Minibinder variants against a YlxP-like protein

The target was a YlxP-like protein from Pseudomonadota.

Target sequence: MHILFIKLNLHIPNAHSLKEKRKQIKSLKDRLSNRFNASVAEIDMLDSWQKSVIGLCLLSTDRSYLDKQYSLIESVVFEYVELELISADREWL

Starting minibinder sequence: MGIEVEVPGGKFKVYRIPQERDIVFVVVALDEEGNPTQNNWIIKLSDLDDAPEKIREAIEEALRQ

Structure prediction before any mutation:
Amino acid sequence: MHILFIKLNLHIPNAHSLKEKRKQIKSLKDRLSNRFNASVAEIDMLDSWQKSVIGLCLLSTDRSYLDKQYSLIESVVFEYVELELISADREWL
Amino acid sequence: MGIEVEVPGGKFKVYRIPQERDIVFVVVALDEEGNPTQNNWIIKLSDLDDAPEKIREAIEEALRQ
Repeated sequence: MHILFIKLNLHIPNAHSLKEKRKQIKSLKDRLSNRFNASVAEIDMLDSWQKSVIGLCLLSTDRSYLDKQYSLIESVVFEYVELELISADREWL
Repeated sequence: MGIEVEVPGGKFKVYRIPQERDIVFVVVALDEEGNPTQNNWIIKLSDLDDAPEKIREAIEEALRQ
């Protein structure tokens, strides 16, 4: 079993309150969790109106599958017009 | 490196992922043979009180070691 931990560093340039940010982040979290069968949490920048760090955990017996899932996760983020992906990192646990 | 723990709620492997202002734990449930299952959790140290009891216990046990 391979374990991949992913961090997404996000910018929400048009958020003018924590409520606006949390709406966008909740939508993204729910979509990622459902589409990738992943555990997803906001792990940093919770009090920032315009920044967020999202952590994801994926498990599979197939390492190549997880590499493909990582690329797809980035593509999902790019579909959100309200969000900008600052950077993405991954760590094999 | 993950730390294997056993608590009343089951067997787990706990990974610490330090952040600038917090620690993130990834907790993976293990089967009877000690192999990882699909069940996992991401828990921040600052949110430990909100975690499911078995997951909080697993993290606390890992921290004692």

All structures and binding outcomes described here were computed rather than measured.

K44H, in the binder's fourth strand, greatly reduced predicted binding relative to the starting design. Lys44 had rested against target Ile43, and His44 kept that contact while adding a hydrogen bond to the backbone of target Glu42. These contacts did not explain the loss. The starting design remained the running best.

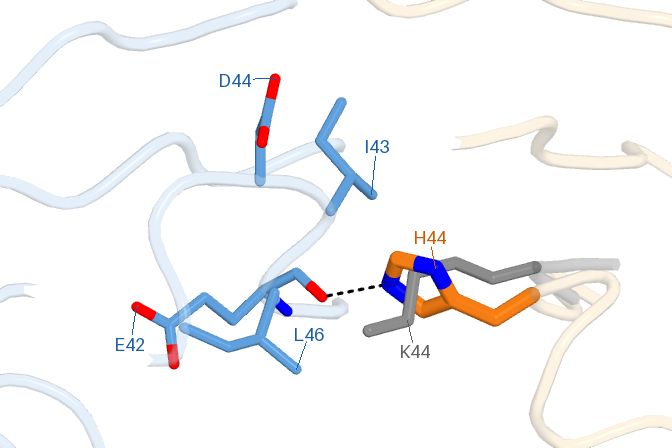
K44H beside target Glu42, Ile43, Asp44 and Leu46, with the old side chain in gray, the new one in orange and the target's residues in blue. The close-ups each come from a single predicted structure, whose polar contacts are dashed; a bond that most other predictions lack is treated as absent in the text.

The loop mutant Q38N underperformed the running best in silico. Gln38 had formed a hydrogen bond with the backbone of target Leu59, whereas Asn38 only grazed target Met1 and Leu59. Binder Val28 also lost its contact with that leucine. Asparagine carries the same amide on a side chain one carbon shorter, so it probably could not reach the backbone.

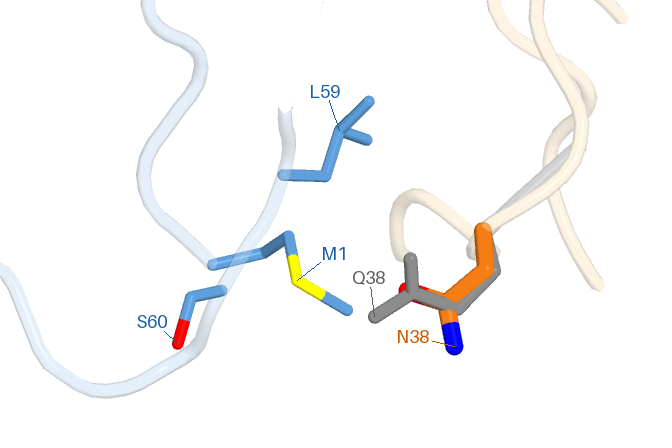
Q38N shown with target Met1, Leu59 and Ser60.

I42F+K44V, both in the fourth strand, was predicted to weaken binding severely. Ile42 had nestled among target Phe5, Ser39, Ala41, Leu56 and Cys57, with Lys44 beside target Ile43. The mutant could not be placed reliably on the target. A phenyl ring may have been too large for the isoleucine's site, but its effect could not be separated from that of Val44.

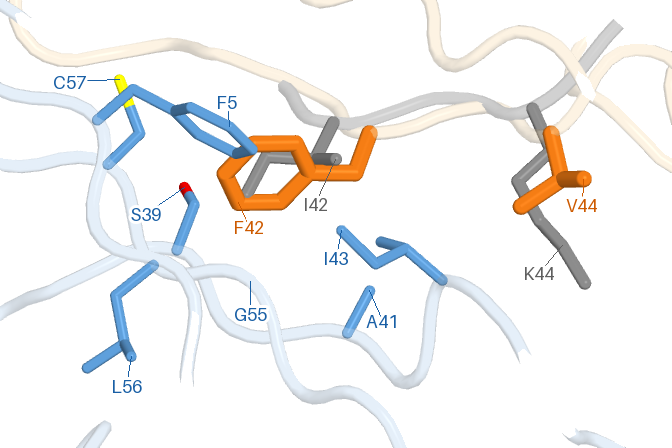
I42F+K44V with target residues including Phe5, Ala41, Ile43 and Cys57.

V26W+Q38W also fell far short of the running best in silico. Val26, in the third strand, had touched target Phe5 and Leu93, while Gln38 had bonded to the backbone of target Leu59. No dependable binding geometry emerged with the tryptophans in place. Crowding, loss of the glutamine's hydrogen bond, or both could have been responsible.

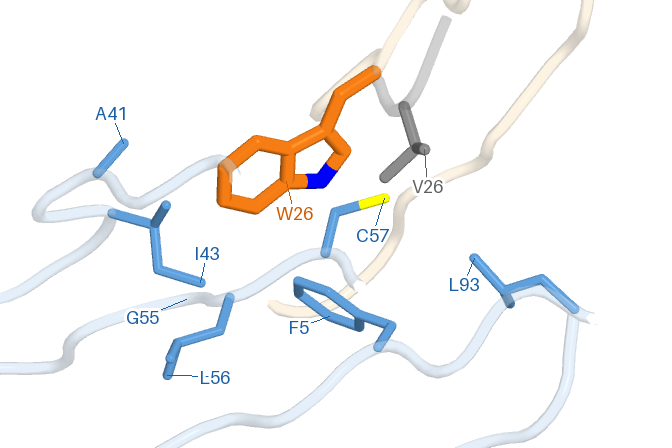
V26W with target residues including Phe5, Cys57 and Leu93.

Q19M, in the second strand, improved predicted binding. Gln19 had only brushed target Lys7 and Ile43, but Met19 settled against both. Its flexible, nonpolar side chain probably suited the isoleucine and the hydrocarbon stem of the lysine better than a polar amide did. This mutant became the running best.

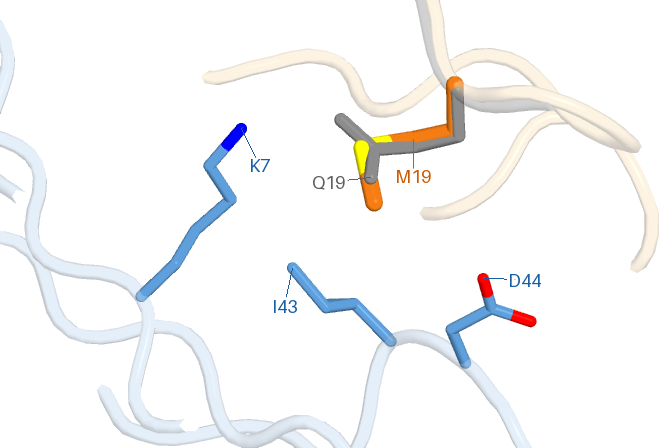
Q19M alongside target Lys7, Ile43 and Asp44.

V26M, made on that new background, was expected to reduce affinity sharply. Val26 had sat against target Phe5 and Leu93, and the methionine mutant yielded no trustworthy model of the complex. As both residues are hydrophobic, the likely issue was shape: a short, branched side chain that favors strands had given way to a longer one. The earlier result with Trp26 was consistent with this reading.

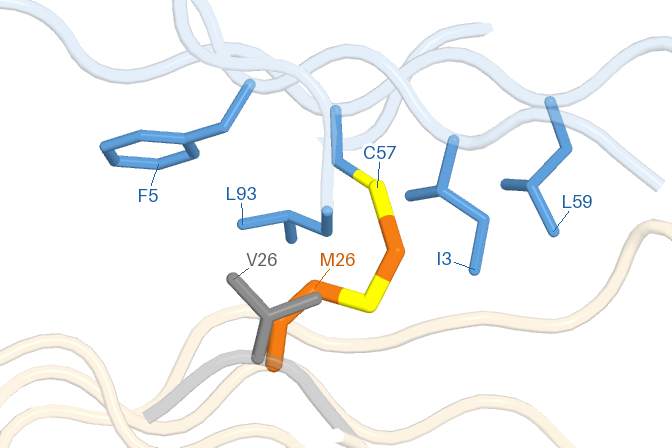
V26M shown with target Ile3, Phe5, Cys57, Leu59 and Leu93.

With Y15F+M19T, both in the second strand, predicted binding was essentially unchanged. Phe15 met target Ile3 and Leu93 just as Tyr15 had. Thr19 gave up the methionine's packing and only skimmed target Ile43 and Asp44, while binder Arg21 gained contact with target Met45, and binder Val26 with target Cys57. Gains and losses may have offset each other, and the pair was not kept.

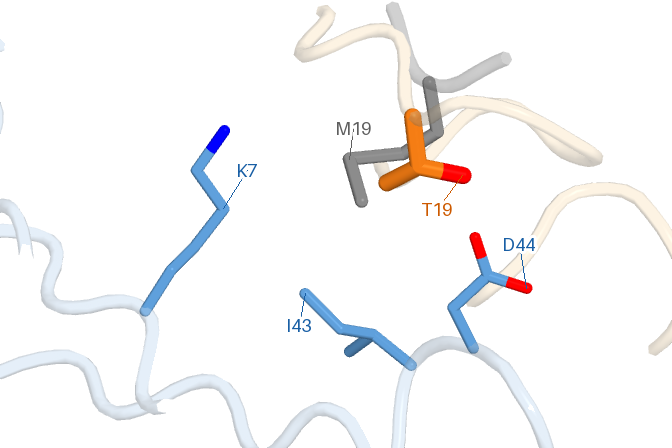
M19T near target Lys7, Ile43 and Asp44.

Y15F+N40H was predicted to weaken binding. Phe15 again preserved the tyrosine's contacts. In the fourth strand, Asn40 had made backbone and side-chain hydrogen bonds with target Ser39 and leaned on target Cys57 and Leu59. His40 retained these and added bonds to the backbone of target Ser39 and Cys57. Binder Val26 also reached that cysteine, but binder Ile42 lost touch with target Phe5. The larger histidine may have disturbed neighboring packing, although it was never tested alone.

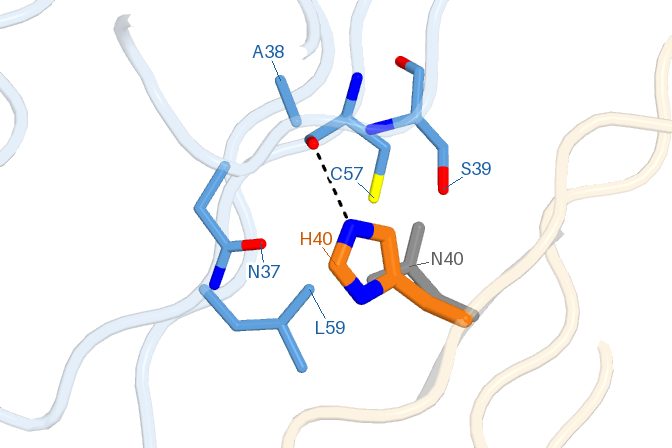
N40H with target Asn37, Ala38, Ser39, Cys57 and Leu59.

M19A reduced predicted binding. Where Met19 had lain against target Lys7 and Ile43, Ala19 made only glancing contact with target Ile43 and Asp44. Binder Arg21 lost its salt bridge to that aspartate, and binder Glu20 ended up near it, bringing like charges together. This suggested that methionine both supplied packing and helped position the adjoining loop, and it stayed in the running best.

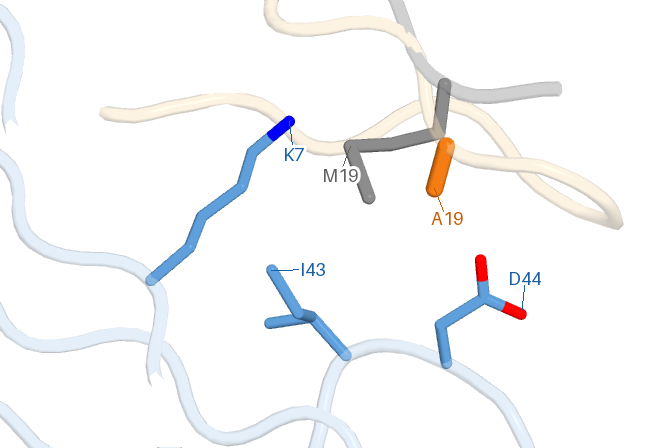
M19A next to target Lys7, Ile43 and Asp44.

M1S+Y15F outperformed the running best in silico and replaced it. At the binder's N-terminus, neither Met1 nor Ser1 engaged the target consistently. Phe15, lacking only the tyrosine hydroxyl, lay against the same target residues, Ile3 and Leu93. The contacts offered no explanation for the gain, and neither mutation could be credited individually. Both were carried forward with Q19M.

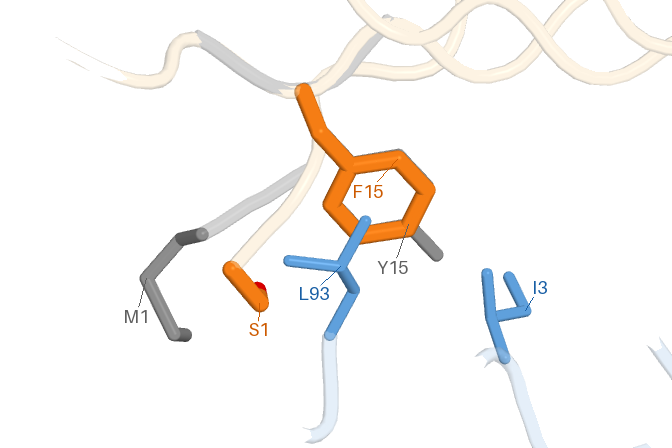
The M1S+Y15F mutant in close-up, with target Ile3 and Leu93.

F15D left predicted binding about where it was. Asp15 still touched target Leu93 but no longer target Ile3, which binder Val28 and Pro36 now contacted. Binder Ile17 lost target Leu93, and at target Asp44, binder Met19 gained a contact as the salt bridge from binder Arg21 disappeared. Tolerance of a small, charged residue implied that an aromatic ring was not essential here. The running best retained Phe15.

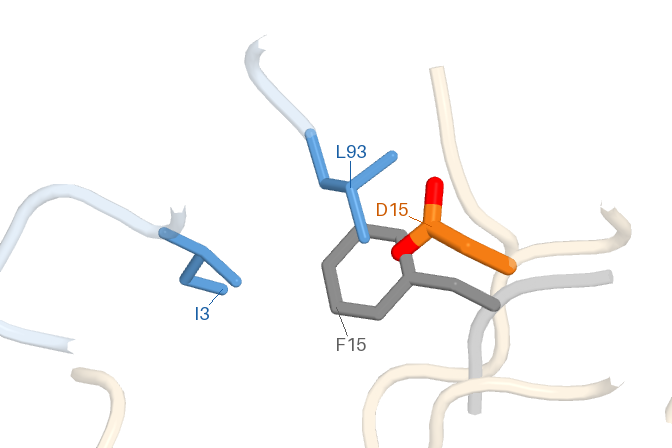
F15D beside target Ile3 and Leu93.

I17W, in the second strand, was expected to reduce affinity greatly. Ile17 had contacted target Phe5 and Leu93. Trp17 kept both and also touched and hydrogen-bonded to target Glu91. Elsewhere, binder Val28 and Pro36 gained target Ile3, and binder Ile42 gained target Val40. However, binder Met19 lost target Lys7, binder Val28 lost target Leu59, and the salt bridge to target Asp44 broke. The bulky indole may have shifted how the binder sat, at a cost the new contacts did not repay.

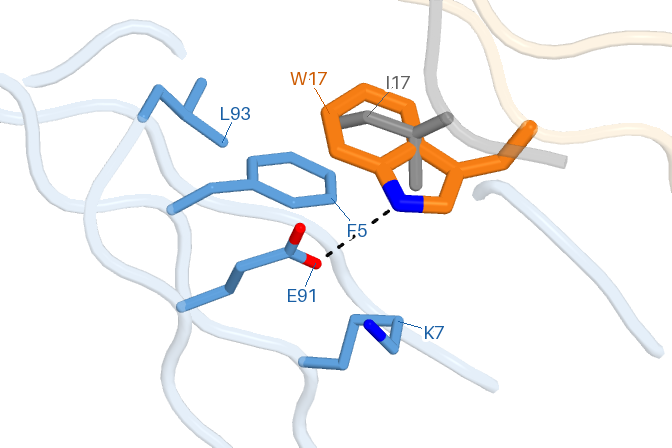
I17W among target Phe5, Lys7, Glu91 and Leu93.

The loop mutations E20P+P36L were together predicted to strengthen binding. Pro36 had touched only target Met1, whereas Leu36 extended to target Ile3 as well. Glu20 had made no lasting contact, and Pro20 lay just within reach of target Asp44. Broader hydrophobic coverage, a stiffer loop at position 20 or removal of a negative charge near the aspartate could each have helped, but the mutations were not tested separately. Both joined the running best.

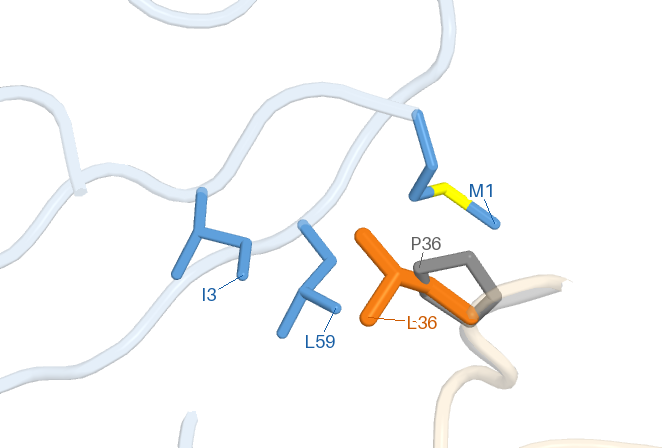
P36L shown with target Met1, Ile3 and Leu59.

R64S, in the binder's helix, made no appreciable difference to predicted binding. Neither Arg64 nor Ser64 had a persistent partner on the target, which probably explained why losing a long, charged side chain mattered so little. The mutation was not retained.

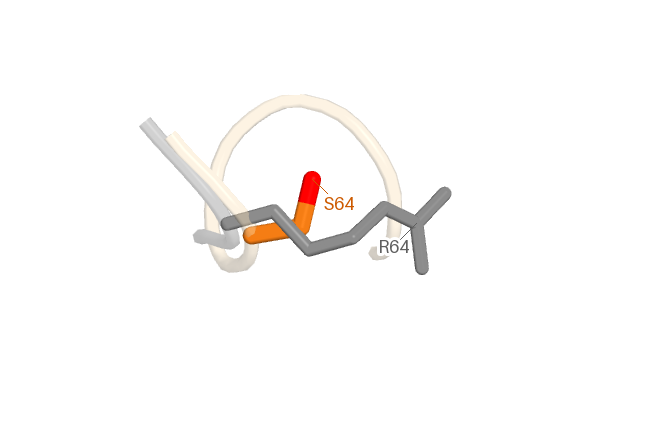
R64S, with no target residue near enough to be drawn.

M19Y+I42W underperformed the running best by a wide margin in silico. Met19 had covered target Lys7 and Ile43, and Ile42 had fitted among target Phe5, Ser39, Val40, Ala41, Leu56 and Cys57. The mutant's placement was too uncertain for new contacts to be assigned. The result echoed that with Phe42 and suggested too little room for an aromatic ring, though another mutation was present on both occasions.

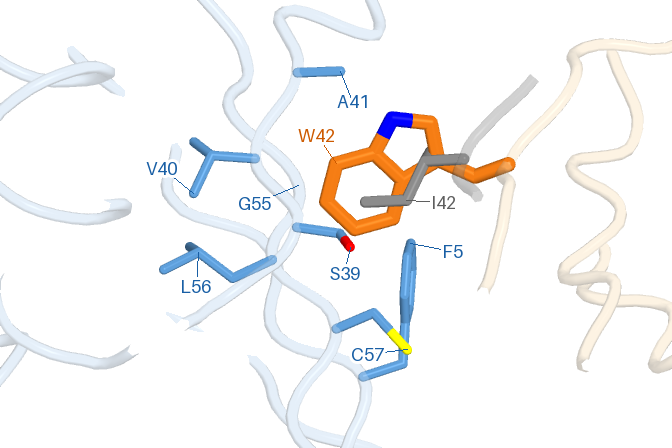
I42W with target residues including Phe5, Ser39, Ala41 and Cys57.

Predicted binding held roughly steady with F15I+K44N, which was not carried forward. Ile15 kept the phenylalanine's contact with target Leu93 but not with target Ile3. Asn44 stayed against target Ile43, as Lys44 had, and added a hydrogen bond to its backbone. Unless the mutations compensated for each other, a positive charge at position 44 was dispensable, and histidine's earlier penalty more likely reflected its shape.

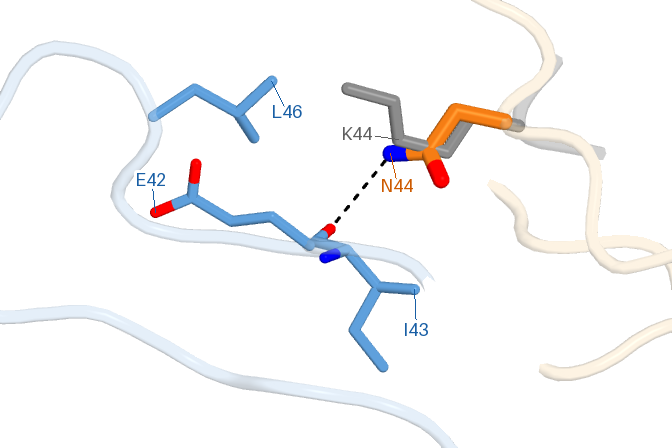
K44N alongside target Glu42, Ile43 and Leu46.

The reversion F15Y performed on a par with the running best in silico, and Phe15 stayed. Either ring rested on target Ile3 and Leu93. The hydroxyl thus seemed to matter little on this background, which cautioned against attributing the M1S+Y15F gain to phenylalanine alone.

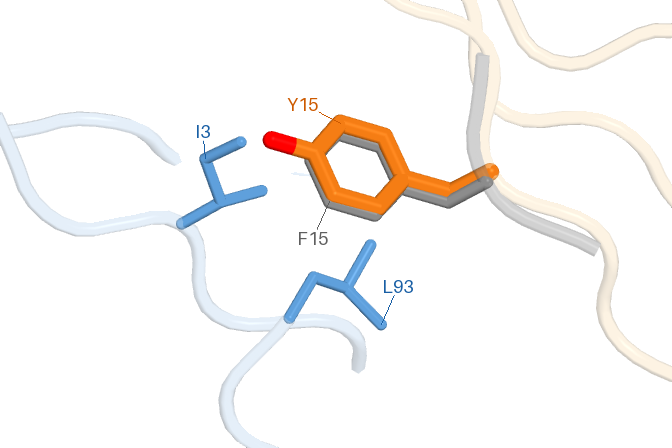
F15Y near target Ile3 and Leu93.

The best design overall carried M1S+Y15F+Q19M+E20P+P36L. Its predicted binding was greatly improved over the start, and its interface was modelled with confidence.

Final sequence: SGIEVEVPGGKFKVFRIPMPRDIVFVVVALDEEGNLTQNNWIIKLSDLDDAPEKIREAIEEALRQ

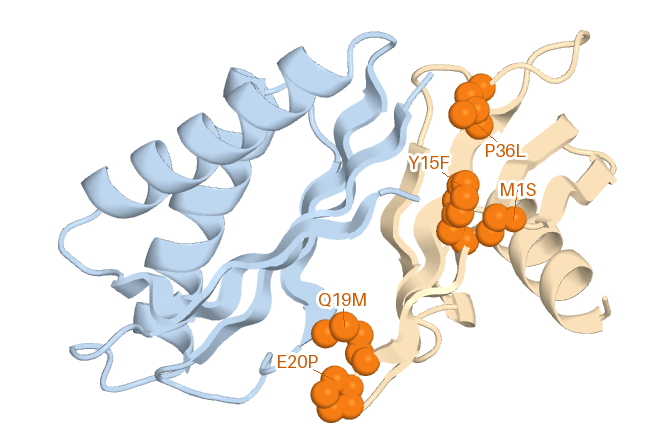
The whole final complex, with the target in pale blue, the binder in pale orange and the side chains that differ from the start as orange spheres.

The predictions favored a binder that laid compact hydrophobic side chains against the target's strands: Ile42 in the patch around target Phe5, Ala41 and Cys57, and Ile17 and Val26 against target Phe5 and Leu93. Binder Val24 and Val28, never varied, extended this surface to target Ile43 and Leu59, respectively. The preferred polar contacts came from Gln38, long enough to reach the backbone of target Leu59, and Asn40, bonded to target Ser39. Binder Arg21 paired with target Asp44, although one mutant lost that salt bridge at no net predicted cost.

Around this core, the predictions favored a long, nonpolar Met19 against target Lys7 and Ile43 and, as a pair, Leu36 over target Met1 and Ile3 with Pro20 near target Asp44. Binder position 15 accepted aromatic, aliphatic and acidic residues, and position 44 appeared to accept lysine or asparagine. The predictions argued against shortening Gln38, trimming Met19 to alanine, placing histidine at 44, or enlarging Ile17 or Val26. On the evidence of paired mutations only, they also disfavored histidine at 40 and aromatic rings at 42. Extra hydrogen bonds were a poor guide to predicted affinity, which seemed to depend more on side chains fitting the space available.